A tyrosine on a helix of the tail completion protein lies at the centre of the site considered here, with lysines on one side and a strand leading into a proline- and glycine-containing loop on the other. A 63-residue minibinder is modelled across this surface. Every structure and effect described is a computed prediction, and none rests on a binding measurement.

The target sequence: MLNPNIEVKKWFYSHLVSATSLAVYDGIAPEGAGAEYIIMTGRTGSQDQGKSGFTSTTVIVVDIVTKNANFGYKRAETISDLVLNAINSNTSITLPATWGASSLSVESIRNLDGINPIENVFRVLITYNITITQN

The starting binder: FSNGMSDDDIRVVVRRLHDNLGFDYEELRVIIRKDPHLTPEQREIAYRHLDEVYAEFLARAGQ

In silico complex, binder last:
């Protein structure tokens, strides 16, 4: 391997679906995505060469989308708590044996204002940093 | 997946899971089988699109 971003994205996809039972889409949701879903976006952040090998950072943004005027951000925040509990209980992610140690941290959590007032879209974004050190 | 998705929406999602996230055929069959949102009709549509995506993949890999 290979770019670790794929394995990190697969790990997040599986854990997000398990934690929330919501549809999880890579990068963009289709037209028929419905009222509640997660958009997962990943990118490579940085690479550092340390004393024992290379360290790389992958950034995963978990974008929780709810389209429901009844409770504002309440549902998206409830879903975010499910994500945080499921993901943050792990100090590392499980990667194929060819990768070394990993660490997982939350960079930020923020509420994103709705951009479609007719649908009352409420979004919560959780940004994760995944640092992978290859021995 | 969503029960509001059209045939084309399902095709796009299946293709992205394969092409962008790198799930293989067997992994995708499990994902489709266990998805709680697909109707039985949509699940059959998703399996059909998976077969098409995989056939295209094999054709390209065989060149």
């Amino acid at each position: 391997m290979l770019n670790p971003n794929i394995e990190v994205k697969k790990w997040f996809y599986s854990h997000l679906v398990s934690a929330t039972s919501l549809a999880v889409y890579d990068g963009i949701a289709p037209e028929g995505a419905g009222a509640e879903y997660i958009i997962m976006t990943g990118r490579t952040g940085s690479q550092d060469q340390g004393k024992s090998g290379f360290t790389s950072t992958t950034v995963i943004v978990v974008d929780i989308v709810t389209k429901n005027a009844n409770f504002g951000y309440k549902r998206a925040e409830t879903i975010s708590d499910l994500v945080l509990n499921a993901i943050n209980s792990n100090t590392s992610i499980t990667l194929p044996a060819t990768w070394g140690a990993s660490s997982l941290s939350v960079e930020s959590i923020r509420n994103l204002d709705g951009i479609n007032p007719i649908e009352n879209v409420f979004r919560v974004l959780i940004t994760y940093n995944i640092t992978i050190t290859q021995n | 997946f969503s029960n509001g998705m059209s045939d084309d929406d399902i095709r796009v999602v299946v293709r992205r899971l394969h092409d962008n996230l790198g799930f293989d055929y067997e992994e995708l069959r499990v994902i489709i089988r266990k998805d709680p949102h697909l109707t039985p009709e949509q699940r059959e549509i998703a399996y059909r699109h998976l077969d098409e995506v995989y056939a295209e993949f094999l054709a390209r890999a065989g060149q």

In the starting complex, binder residues L17, L21, F23 and I31 gather around that tyrosine, target Y13, while binder E27 forms a salt bridge with target K10. The binder's N-terminal loop and the beginning of its first helix meet the target loop from P30 to A33. Each mutant is made from the baseline, meaning the best design so far, and is compared with it.

The predicted consequence of R16→H is weakened binding. In the baseline, R16 reaches from the binder's first helix to hydrogen bond with the backbone of target I28. Histidine is shorter and mostly uncharged, so it may fail to span that gap, although the mutant cannot be placed reliably enough to tell.

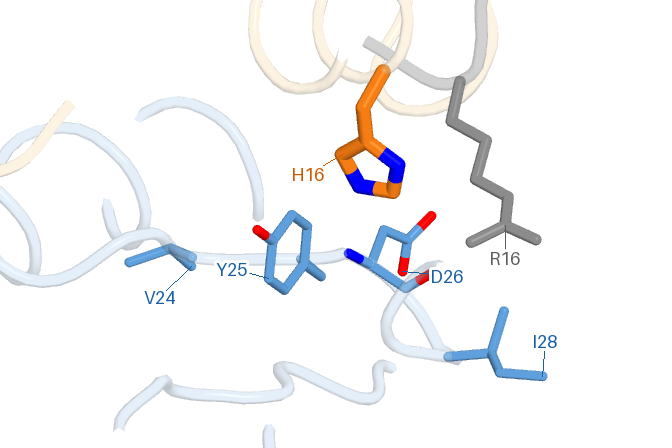
Binder R16→H beside target V24, Y25, D26 and I28, with the old side chain in gray, the new one in orange and target residues in blue. Dashes in these pictures mark polar contacts in a single prediction; the description keeps to bonds found in a majority of the models.

For R16→Y, the computed effect on complex formation is a large loss. Tyrosine reaches farther than histidine, yet it too leaves the binding arrangement uncertain. The two mutants suggest that a rigid ring is a poor replacement for arginine's flexible chain and charged, hydrogen-donating tip. R16 stays.

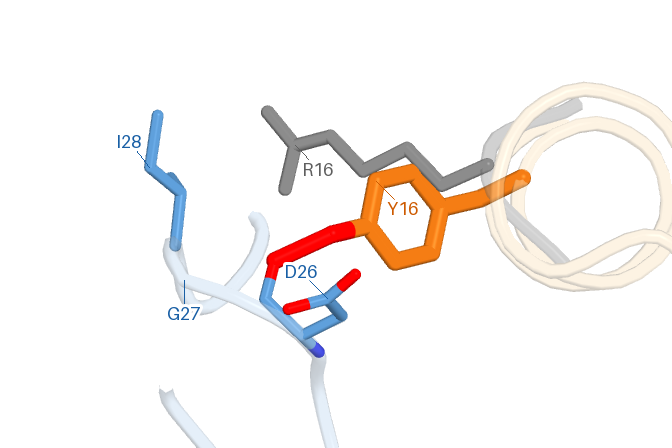
Binder R16→Y beside target D26, G27 and I28.

M5→H is predicted to disfavor complex formation strongly. M5, in the binder's N-terminal loop, rests against target P30 and G32, and with histidine no dependable complex emerges. A pliable, nonpolar methionine probably fits a proline ring and bare glycine backbone better than a polar ring can.

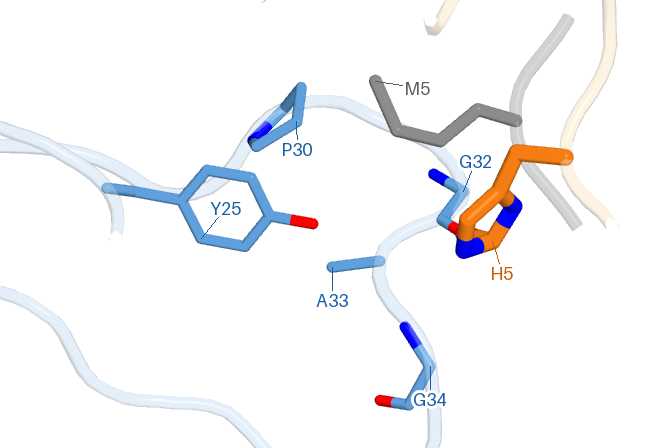
Binder M5→H with target Y25, P30, G32, A33 and G34.

After F23→K, the binder is expected to hold the target more loosely than the baseline does. F23, in the loop after the first helix, lies against target K10 and Y13. The mutant's placement is unresolved, but lysine would remove an aromatic partner for the tyrosine and bring positive charge near the target's own lysine.

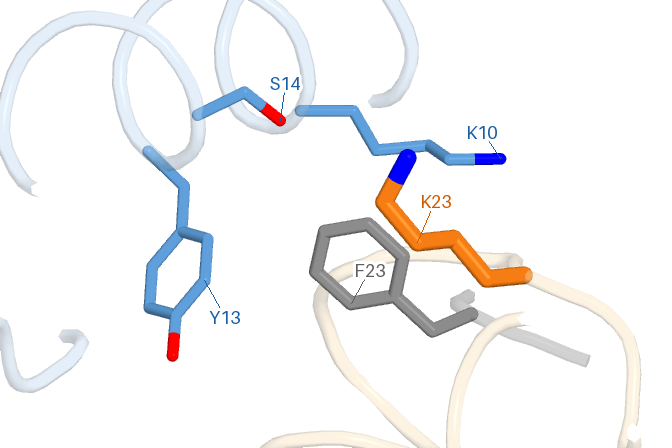
Binder F23→K, overlaid on the baseline pose, with target K10, Y13 and S14.

Should the binder carry L21→Q, its predicted affinity falls sharply. L21, at the end of the first helix, nestles among target K9, Y13, D26 and M40. Glutamine is similar in size but gives no convincing complex, plausibly because its amide would shed water there without finding adequate hydrogen bonds in return.

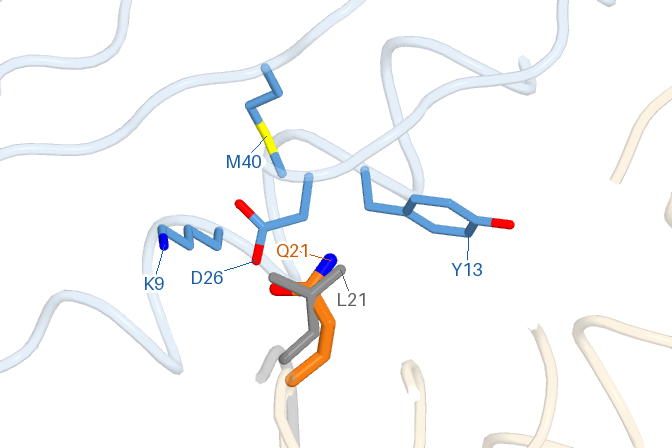
Binder L21→Q among target K9, Y13, D26 and M40.

With D9→E, V14→I and E44→A in place, modelled binding is weaker than for the baseline. D9, on the first helix, touches target P30 and hydrogen bonds to the backbone of target G32. Binder V14, on the same helix, and E44, on the third, make no lasting target contact. A longer acid might overshoot the loop, but the mutant's geometry is uncertain and the substitutions cannot be judged separately.

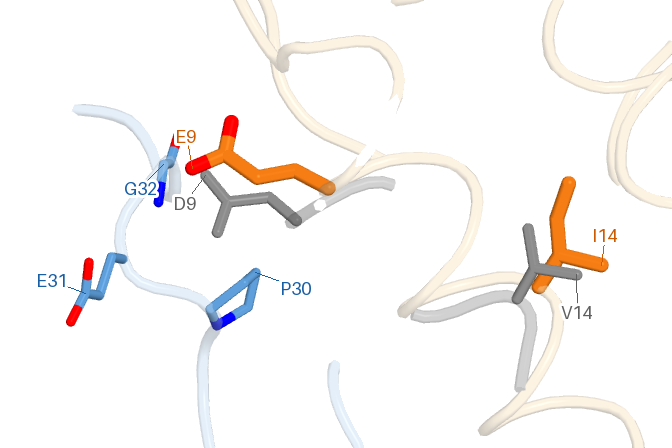
Binder D9→E and V14→I with target P30, E31 and G32.

M5→D has weakened binding as its predicted consequence. Aspartate offers a short, charged group where methionine covers target P30 and G32, and the binder finds no well-defined position. As with histidine, the loss of nonpolar surface is a reasonable explanation. The starting design remains the baseline.

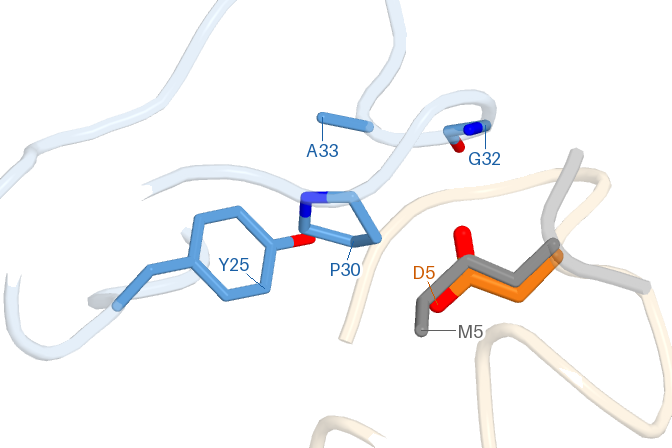
Binder M5→D, overlaid on the baseline pose, with target Y25, P30, G32 and A33.

For F1→Q, the computed effect on complex formation is a gain. The terminal phenylalanine only grazes target A23 and Y25, and glutamine makes no persistent contact, but the interface shifts elsewhere. Binder S2 leaves target G32 and A33, and binder R16 loses its hydrogen bond to target I28. In exchange, binder G4 pairs backbone to backbone with target G32, binder N20 hydrogen bonds to target D26, and binder H37 settles against target L22. Removing the ring seems to let the binder seat itself differently. Q1 enters the baseline.

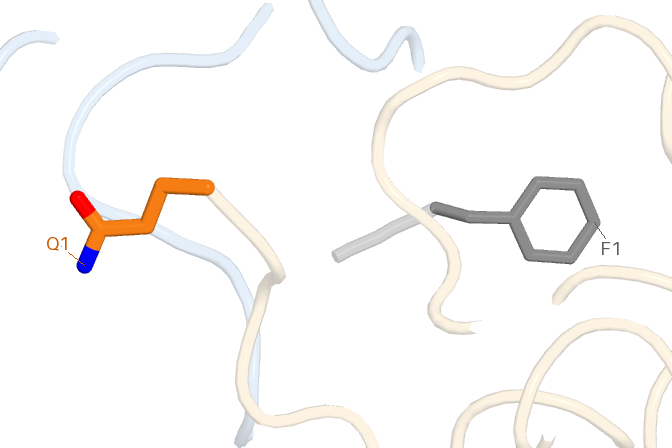
Binder F1→Q, with the old binder overlaid on the new pose and no target residue near enough to draw.

Together, D24→T, L50→A and Y54→N are predicted to favor complex formation. Position 24 lies in the loop after the first helix, and the others lie on the third helix. None engages the target steadily before or after, so the contacts do not explain the gain. All three are carried forward.

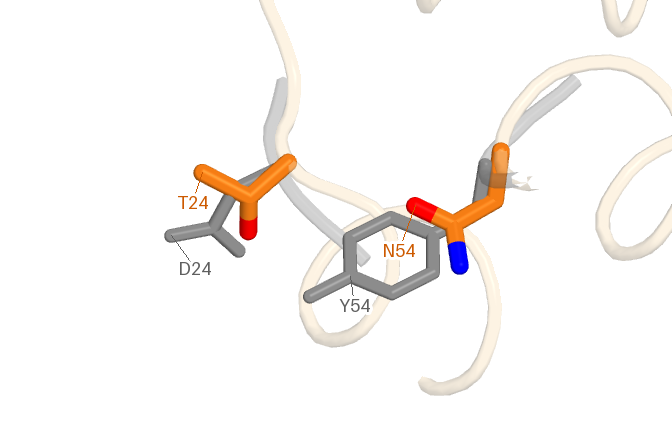
Binder D24→T and Y54→N, with no target residue near enough to draw.

After Q1→F, the modelled binder holds the target far more loosely than the baseline does. The ring again brushes target A23 and Y25, binder S2 returns to target G32 and A33, and binder R16 bonds to target I28 once more. Lost are the backbone pairing of binder G4 with target G32, and the salt bridge and backbone hydrogen bond that R16 makes with target D26 in the baseline. A marginal contact at the terminus apparently draws the binder away from better ones, and Q1 is kept.

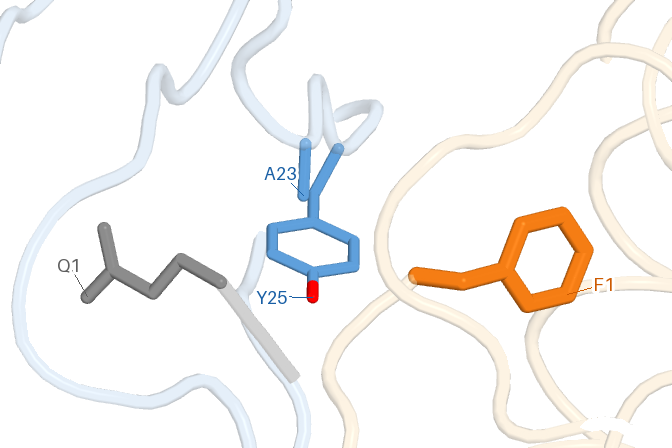
Binder Q1→F near target A23 and Y25, with the old binder overlaid on the new pose.

Should the binder carry D9→A, F23→Y and E27→V, its expected affinity drops steeply. Alanine cannot reproduce aspartate's hydrogen bond to target G32, and valine on the second helix cannot form the salt bridge with target K10. Tyrosine adds a hydroxyl to the ring that meets target K10 and Y13. No trustworthy pose results, and any of these changes could contribute.

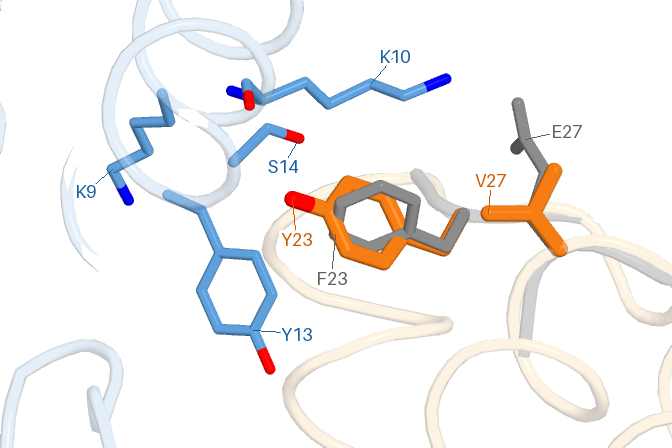
Binder F23→Y and E27→V, overlaid on the baseline pose, with target K9, K10, Y13 and S14.

With G4→N in place, predicted binding is stronger than for the baseline. The backbone hydrogen bond to target G32 persists, and the neighbouring binder residue N3 now rests on target A33. Asparagine has less backbone freedom than glycine and may steady the N-terminal loop in a shape that suits the target. N4 joins the baseline.

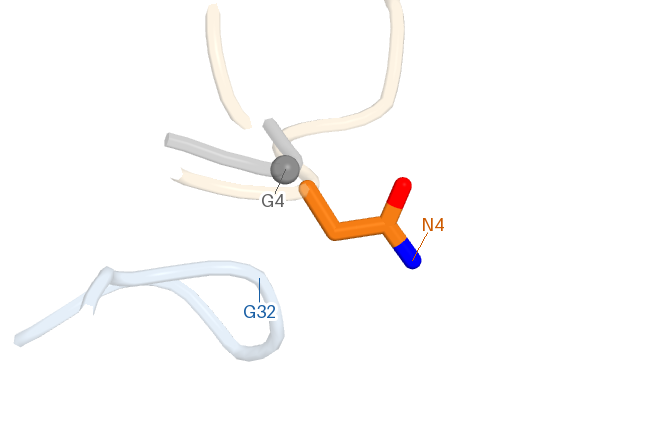
Binder G4→N beside target G32.

The predicted consequence of D9→Y, N20→W and L21→W is greatly weakened binding. In the baseline, D9 hydrogen bonds to the backbone of target E31 and G32, N20 bonds to target D26, and L21 fits among target K9, Y13, D26 and M40. The mutant has no settled placement. Bulky rings along the first helix probably crowd these close fits, though their individual shares are unknown.

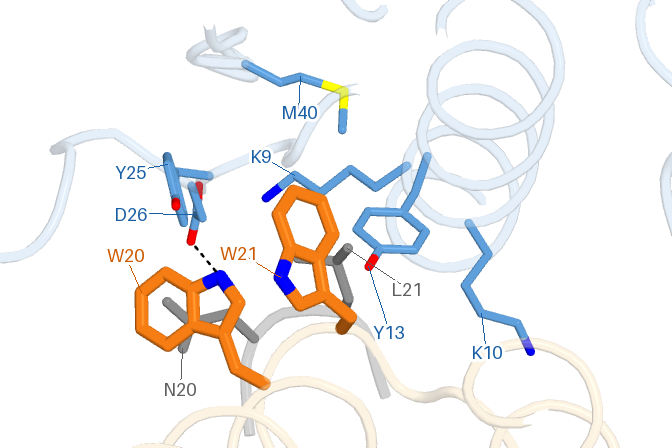
Binder L21→W and N20→W with target K9, K10, Y13, Y25, D26 and M40.

For N4→D, H37→G and E44→A, the computed effect on complex formation is a loss. H37, in a binder loop, hydrogen bonds to the backbone of target S21 and A23 and lies against target L22 and A23. Glycine keeps none of this, and binder R16 also slips off target I28. Binder D4 retains the backbone bond to target G32, while position 44 still has no steady contact. The missing histidine is the most visible cause, but it is not tested alone.

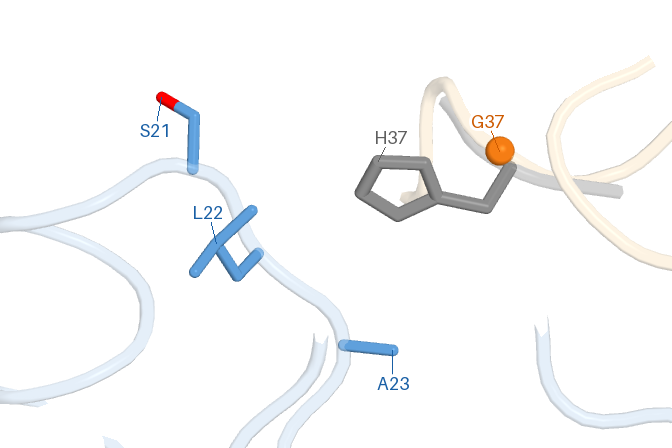
Binder H37→G beside target S21, L22 and A23.

N4→E is expected to disfavor complex formation. The backbone hydrogen bond to target G32 survives, so the contacts offer no explanation. Repulsion from nearby target E31 is one possibility, and it would also fit the mutant carrying aspartate here.

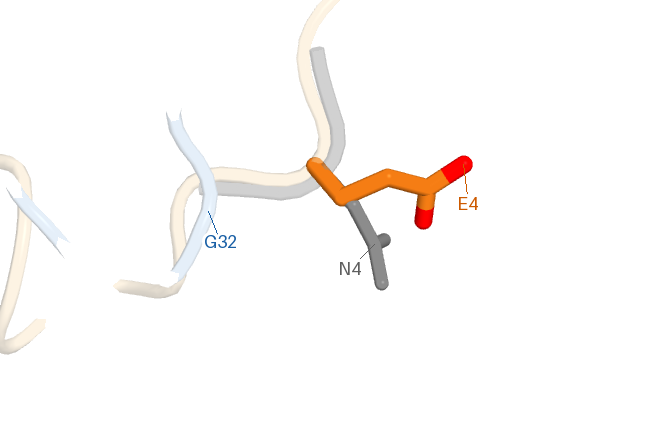
Binder N4→E beside target G32.

After F23→I, the binder is predicted to grip the target much more loosely than the baseline does. Phenylalanine lies against target K10 and Y13, whereas isoleucine leaves the complex poorly defined. Hydrophobic character alone appears insufficient, and the reach and flat face of the ring probably matter.

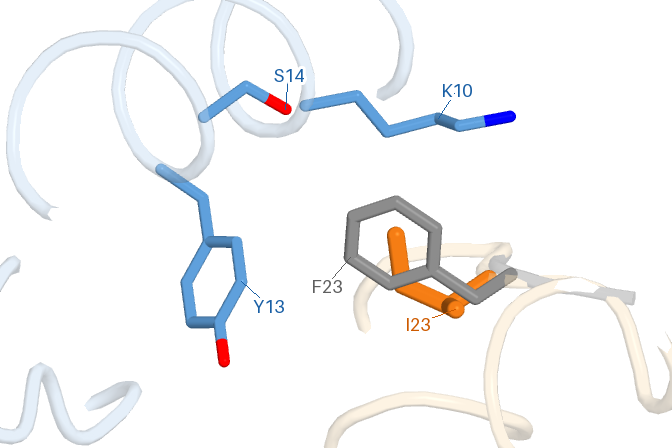
Binder F23→I, overlaid on the baseline pose, with target K10, Y13 and S14.

Should the binder carry Q1→F, N4→G and M5→D, its computed affinity falls a long way. In the baseline, N4 and M5 both pair with the backbone of target G32, and the methionine covers target P30 and G32. The mutant cannot be positioned with confidence. Each incoming residue is also the poorer choice in an earlier single comparison, so all three may contribute.

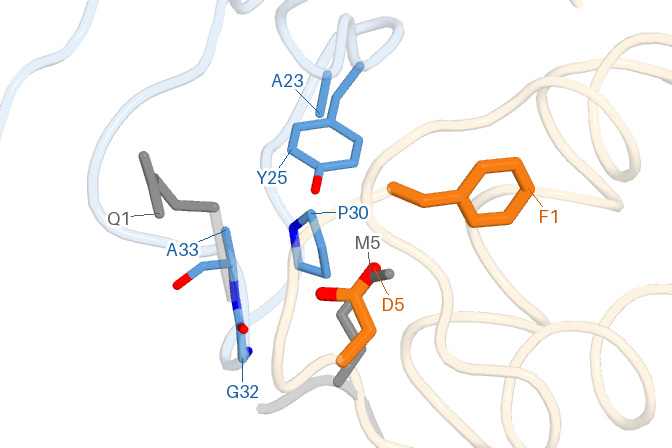
Binder M5→D and Q1→F, overlaid on the baseline pose, with target A23, Y25, P30, G32 and A33.

The best design overall carries F1→Q, G4→N, D24→T, L50→A and Y54→N. Its interface is modelled with confidence, and its predicted binding is far better than that of the starting binder.

Its sequence: QSNNMSDDDIRVVVRRLHDNLGFTYEELRVIIRKDPHLTPEQREIAYRHADEVNAEFLARAGQ

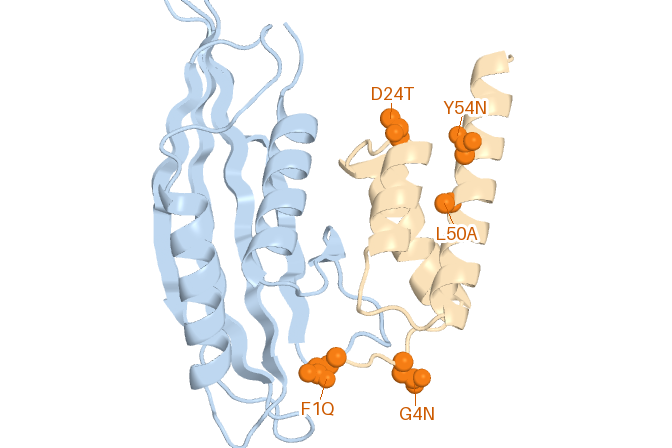
The whole final complex, with the target in pale blue, the binder in pale orange and side chains that differ from the start as orange spheres.

Against this target, the predictions favor a closely fitted nonpolar cluster around target Y13, built from binder L17, L21 and F23, with binder E27 pairing with target K10 alongside. Leucine is preferred at binder position 21, and phenylalanine at 23 does better than lysine or isoleucine. At the target's P30–A33 loop, they favor a flexible nonpolar side chain at binder position 5, asparagine at 4 and a polar residue such as glutamine at 1.

Polar contacts complete the site, many of them to exposed target backbone. Binder R16 and N20 engage target D26, binder D9 meets target E31 and G32, and binder H37 holds target S21 to A23. Of these, only the arginine is supported by single substitutions. The predictions advise against rings at binder position 16, polar replacements at 5 and 21, an acid at 4, several bulky aromatics along the first helix, and a terminal phenylalanine whose glancing contact seems to come at the expense of better ones.